# Fitting a minibinder to 5-formyltetrahydrofolate cyclo-ligase

The surface this binder covers on bacterial 5-formyltetrahydrofolate cyclo-ligase is built mostly from loops and helices, with aromatic and aliphatic side chains lying among acidic ones.

Target sequence: MSSKQTLREEAIRFRNSIDPFSEDVDLVVSEFFECLCPQAGQVVALYWPKGKEFDTGPLIEALLRNRVSCALPVMQKDSKELRFVRWDESIPLIAGPFGIMQPEINRDSVWVEPDIVVVPMLAFDRQGHRLGYGGGYYDATLAALRARKPVQAVAIGYSTQAVLFNLPSEPHDQKMDWVITPNRVQRHT

Starting binder, 65 residues: MKRSAKEQLALPLFRHAVERYLYRKGVDPEEREAIALELFEELSEREVEEMIRNPRAVREYFRRR

Backbone model:
Amino acid sequence: MSSKQTLREEAIRFRNSIDPFSEDVDLVVSEFFECLCPQAGQVVALYWPKGKEFDTGPLIEALLRNRVSCALPVMQKDSKELRFVRWDESIPLIAGPFGIMQPEINRDSVWVEPDIVVVPMLAFDRQGHRLGYGGGYYDATLAALRARKPVQAVAIGYSTQAVLFNLPSEPHDQKMDWVITPNRVQRHT
Amino acid sequence: MKRSAKEQLALPLFRHAVERYLYRKGVDPEEREAIALELFEELSEREVEEMIRNPRAVREYFRRR
């Protein structure tokens, strides 16, 4: 087992032990709006939380209420690049690969390229690197999107997921533009 | 088994509202989760929506117990 994989397993156990209400997690929503200033006409892509991932529900609801377009990721066969479908309460979610919920796809689905991508994380450092689950999906996705248009990557999570050391990084790892937690906001570009 | 899209967003919002209340009452995380999920299935859509929008509705529900 690699040292990076060992670090992921430890970070998962730690994240799973966090009481989601031990911090004022609603501050993430207000901080997101203050910092990213999402506008009607922009698209914000967000993950649908699995297990103990930081709950994006309140942020999704706030975006929809403010008429900002939301999109959810859809896994592609034979590619780590996620694609995104515009989503609101009228579009059913179905179980996708690895038990991750994704929009039901049909001829009316609206495929979009997001302006802002909210990314799940296990840990983050002061440099804007995040520790992900190891599949490389968001790194591949951000690389592809950033090659085509300006895109802001935003990691959200609990303040206690911060690490004091530099996370190991590889050449294809994508840095976050923002890390938003209840206790602080980090900007990296 | 597929839920309506409205129910799918309603669930995390309802859990957020109810579990936050139960956290303040000292209920353990696993017990909070179980209670919120059970209530989501038991309550009407109207009751769920009211509890999502109004913390007082959450408090009144549990006070009557």

All structures and binding effects here are computed, so however reasonable they seem, none is a measurement. Each round mutates the reference, meaning the best design so far.

## Round 1

Q: Binder Tyr23, in the first helix, rests against target Asp19, Phe21 and Ser22. What does Y23R do?

A: Computed binding goes down sharply. The variant has no reliable pose, but the flat ring probably fits this loop better than a flexible, charged chain.

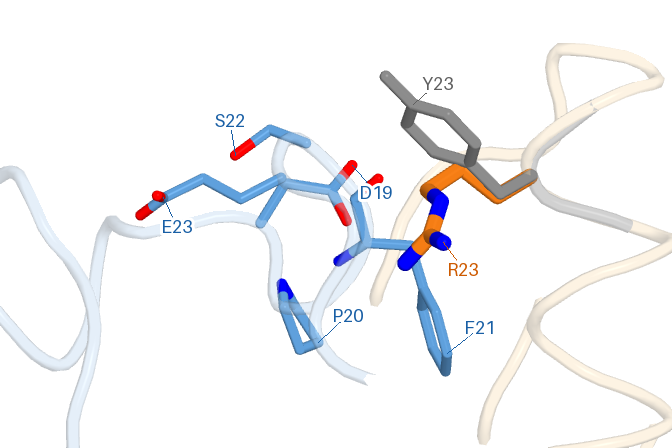
Y23R laid onto the earlier pose, with the old side chain gray, the new one orange and target residues, including Asp19, Phe21 and Ser22, blue. These views use one predicted model apiece and draw its polar contacts as dashes; only those that persist from model to model count as bonds in the text.

## Round 2

Q: In the same helix, binder Arg20 touches target Phe21 and forms a salt bridge with Asp26. Does R20K matter?

A: Predicted binding is much stronger, and this becomes the reference. Lysine keeps both interactions, so the contacts do not explain the gain.

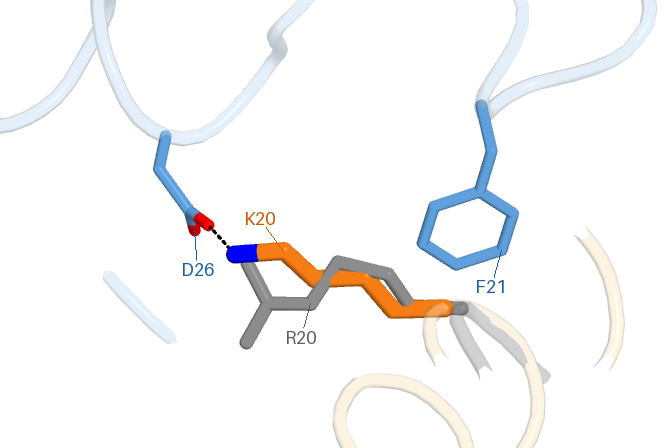
R20K beside target Phe21 and Asp26.

## Round 3

Q: Binder Asn54 sits in a loop with no lasting target contact. What follows from N54D?

A: Predicted binding is essentially unchanged, and the reference stays. Aspartate also finds no partner, presumably lying too far from the target to matter.

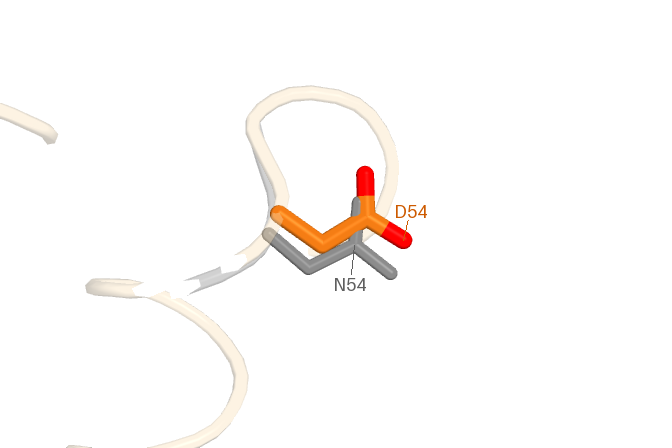
N54D, with no target residue near enough to draw.

## Round 4

Q: From the second helix, binder Arg32 forms a salt bridge with target Asp19. How does R32S fare?

A: It is a far poorer predicted binder, with no dependable placement. Serine is short and neutral, so the lost charge pair is a likely cause.

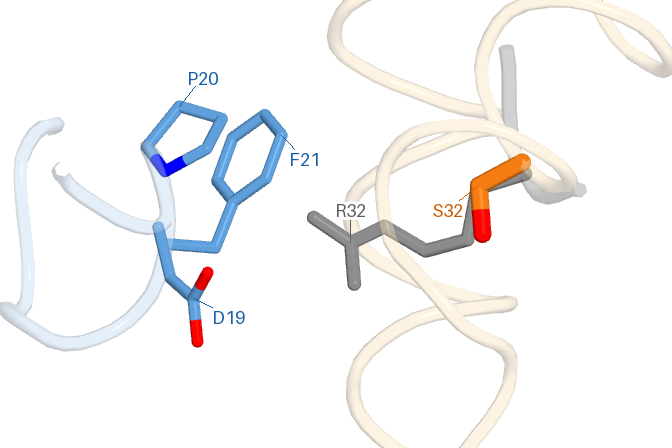
R32S near target Asp19, Pro20 and Phe21.

## Round 5

Q: Binder Lys20 lies against target Phe21 and pairs with Asp26. What happens with K20Y?

A: Predicted binding is greatly reduced, and the pose is uncertain. Tyrosine cannot form the salt bridge, and its ring may fit this space badly.

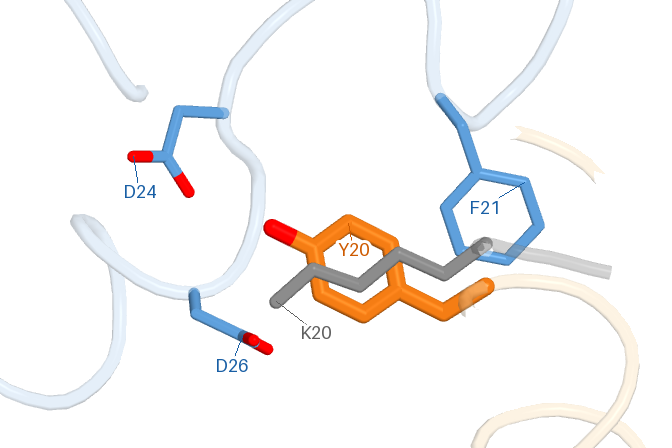
K20Y with target Phe21, Asp24 and Asp26.

## Round 6

Q: Early in the first helix, binder Gln8 touches target Leu93 and hydrogen-bonds to its backbone. What about Q8L?

A: Computed binding drops steeply. No trustworthy pose emerges, perhaps because leucine's side chain cannot supply that hydrogen bond.

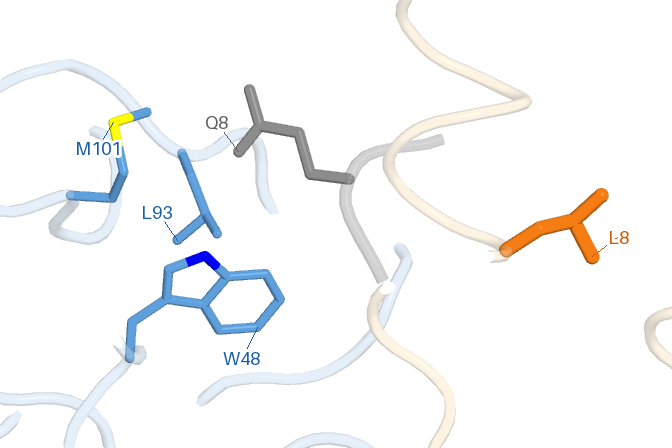
Q8L laid onto the earlier pose, near target Trp48, Leu93 and Met101.

## Round 7

Q: Next along the helix, binder Leu9 meets target Trp48, Trp87 and Glu89. What does L9F bring?

A: Computed binding goes up substantially, and L9F joins R20K in the reference. Phenylalanine keeps those neighbours and also reaches target Ile60, Glu61 and Leu64. The larger ring appears to fill a mostly hydrophobic pocket more completely.

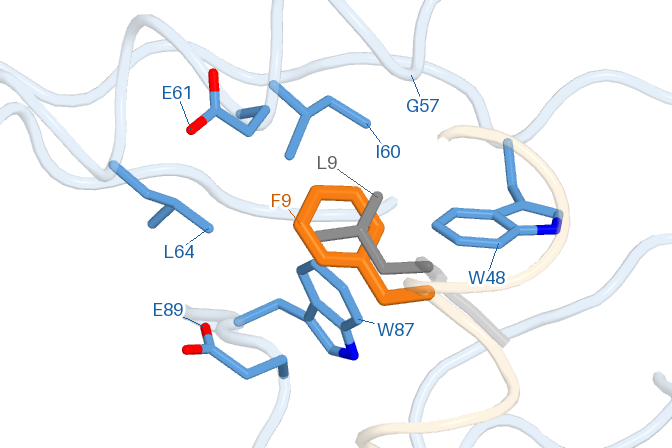
L9F among target Trp48, Ile60, Leu64 and Trp87.

## Round 8

Q: Binder Lys20 still contacts target Phe21 and Asp26. With binder Phe9 in place, how does the reversal K20R behave?

A: Predicted binding is much weaker, so lysine stays. Arginine makes the same packing contact and salt bridge, leaving the preference consistent with round 2 but unexplained.

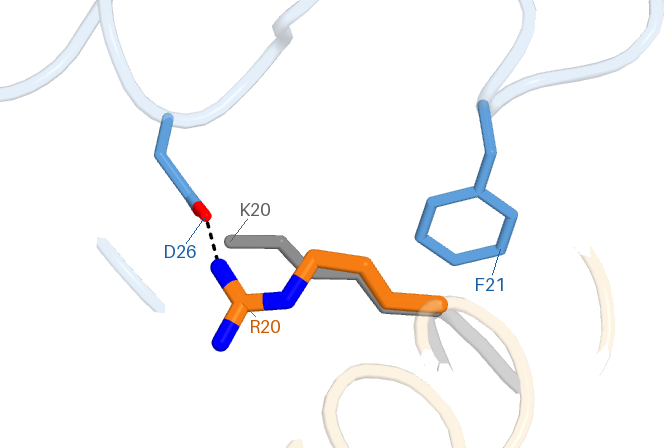
K20R beside target Phe21 and Asp26.

## Round 9

Q: Binder Pro12, within the first helix, leans on target Trp48. What is the effect of P12R?

A: Predicted binding is improved, and the mutation enters the reference. Arginine trades target Trp48 for Pro49, Gly57 and a salt bridge with Asp55, while binder Gln8 loses its hydrogen bond. The new charge pair probably helps, and removing proline may steady the helix.

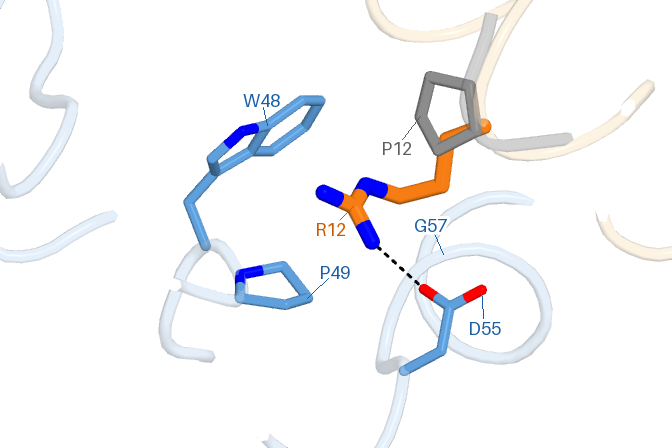
P12R with target Trp48, Pro49, Asp55 and Gly57.

## Round 10

Q: Binder Leu13 lies against a target helix at Gly57, Pro58 and Glu61. Where does L13E lead?

A: It gives a much poorer predicted binder. Of those partners, glutamate keeps only Glu61, whose like charge probably repels it. Binder Phe9 and Arg12 also lose some packing.

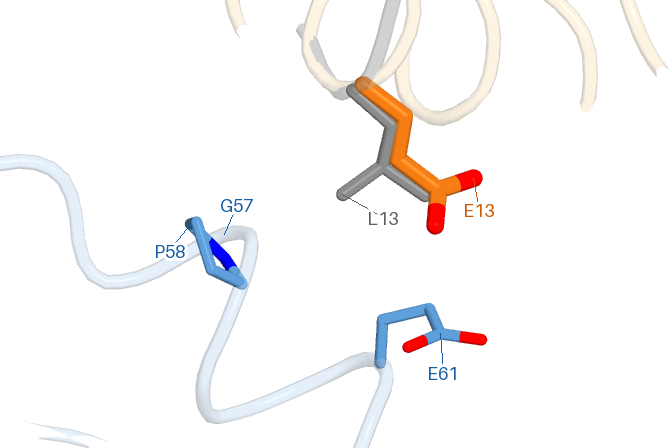
L13E against target Gly57, Pro58 and Glu61.

## Round 11

Q: Binder Arg32 pairs with target Asp19. What happens when R32D reverses its charge?

A: Computed binding goes far down. Aspartate forms a salt bridge with target Lys52 instead. Together with R32S, this suggests that the link to Asp19 matters and that the new pair cannot replace it.

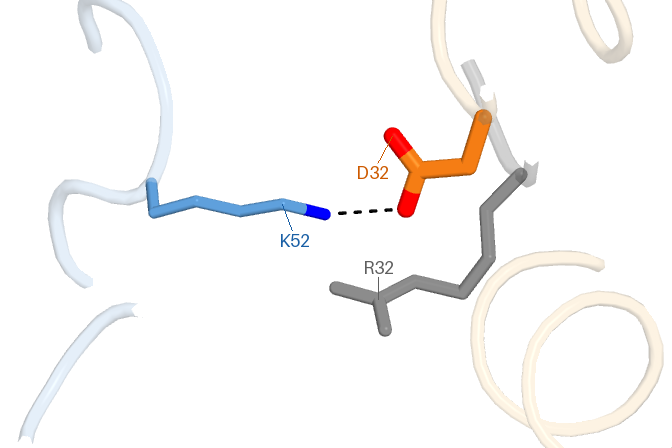
R32D near target Lys52, with the old binder laid onto the new pose.

## Round 12

Q: Binder Phe9 nestles among target Trp48, Gly57, Ile60, Glu61, Leu64, Trp87 and Glu89. What does the added hydroxyl of F9Y do?

A: Predicted binding is weaker. Tyrosine loses touch with target Gly57, Glu61 and Leu64, possibly because accommodating the polar hydroxyl shifts the ring.

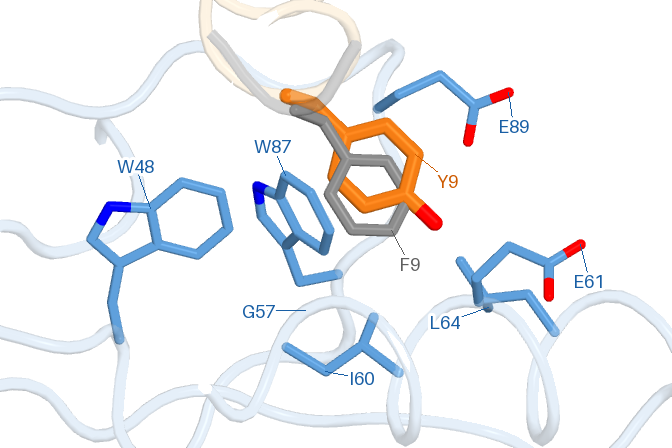
F9Y among target Trp48, Ile60, Glu61, Leu64 and Trp87.

## Round 13

Q: The pocket around binder Phe9 includes target Trp48 and Trp87 as well as Glu61 and Glu89. How does F9R do there?

A: Predicted binding is severely reduced. Arginine forms salt bridges with both glutamates but gives up the tryptophans, Ile60 and Leu64. Nonpolar packing seems worth more here than charge pairing.

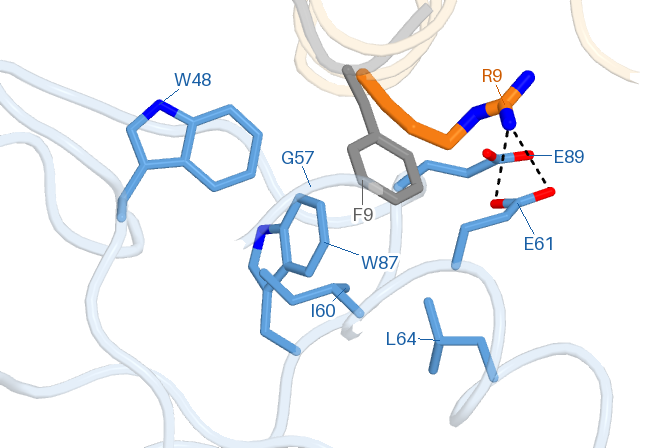
F9R with target Trp48, Glu61, Trp87 and Glu89.

## Round 14

Q: Binder Leu13 covers target Gly57, Pro58 and Glu61. What comes of L13Y?

A: Computed binding falls a long way. Tyrosine loses target Pro58, and binder Phe9 loses target Gly57 and Leu64, suggesting that the bulkier ring disturbs how the helix sits.

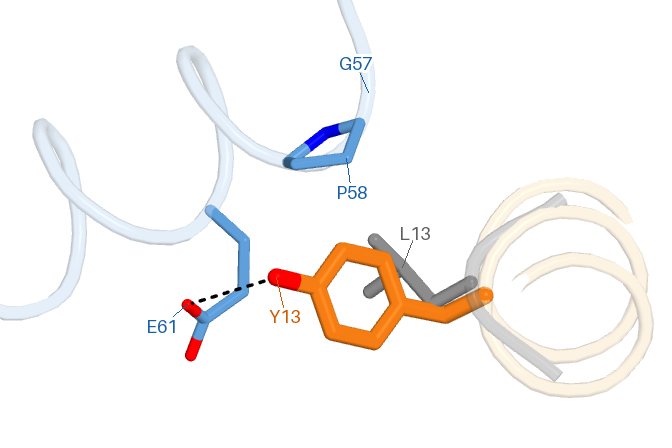
L13Y against target Gly57, Pro58 and Glu61.

## Round 15

Q: Near the start of the first helix, binder Ala5 touches target Glu89 and Pro92. What does A5E do?

A: Predicted binding stays about level, and the reference keeps alanine. Glutamate makes no persistent contact, and binder Lys6 loses its backbone hydrogen bond to target Glu89, so this edge may contribute little.

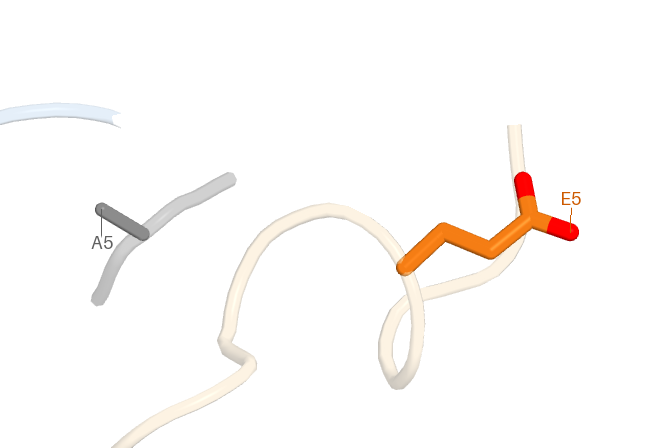
A5E with the old binder laid onto the new pose and no target residue near enough to draw.

## Round 16

Q: Midway along the first helix, binder His16 touches target Phe21 and Pro58 and hydrogen-bonds to Asp26. What results from H16R?

A: Predicted binding is far weaker. Arginine forms a salt bridge with target Asp26 and touches Val25 and Pro58, but leaves Phe21. Binder Phe9 and Arg12 lose some packing too, so a poorer fit plausibly outweighs the charge pair.

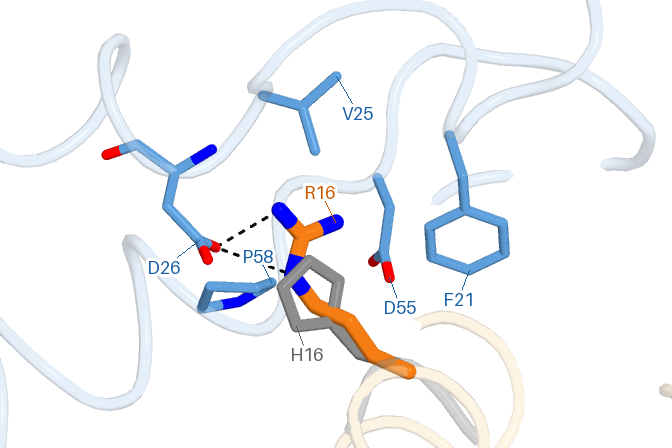
H16R with target Phe21, Val25, Asp26 and Pro58.

## What this target wants

The best design carries L9F/P12R/R20K and is a far better predicted binder than the start.

Final sequence: MKRSAKEQFALRLFRHAVEKYLYRKGVDPEEREAIALELFEELSEREVEEMIRNPRAVREYFRRR

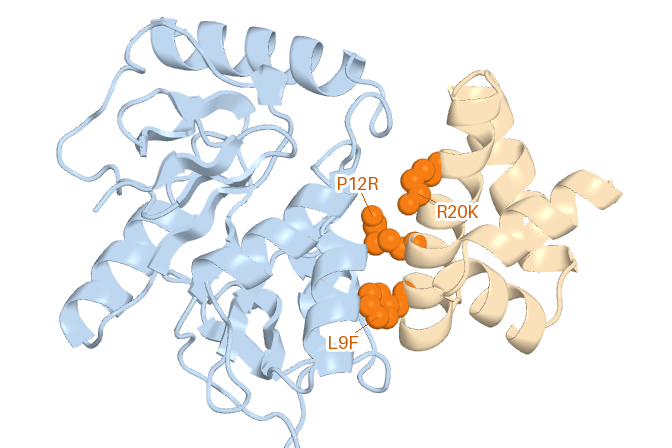
The whole final complex, with the target pale blue, the binder pale orange and the side chains that differ from the start as orange spheres.

The binder's first helix carries most of the interface. The predictions favor phenylalanine at position 9, in the pocket lined by target Trp48 and Trp87, and leucine at 13 against the neighbouring target helix. Around target Phe21, they favor binder His16, Lys20 and Tyr23. Glutamine is preferred to leucine at binder position 8, although that comparison precedes P12R and the loss of its hydrogen bond.

Positive charge is favored at particular sites: binder Arg12 with target Asp55, binder Lys20 with target Asp26, and binder Arg32 with target Asp19. The predictions argue against arginine at binder positions 9, 16, 20 and 23, tyrosine at 9, 13 and 20, glutamate at 13, and serine or aspartate at 32. On this surface, they favor adding a salt bridge only where the central packing survives.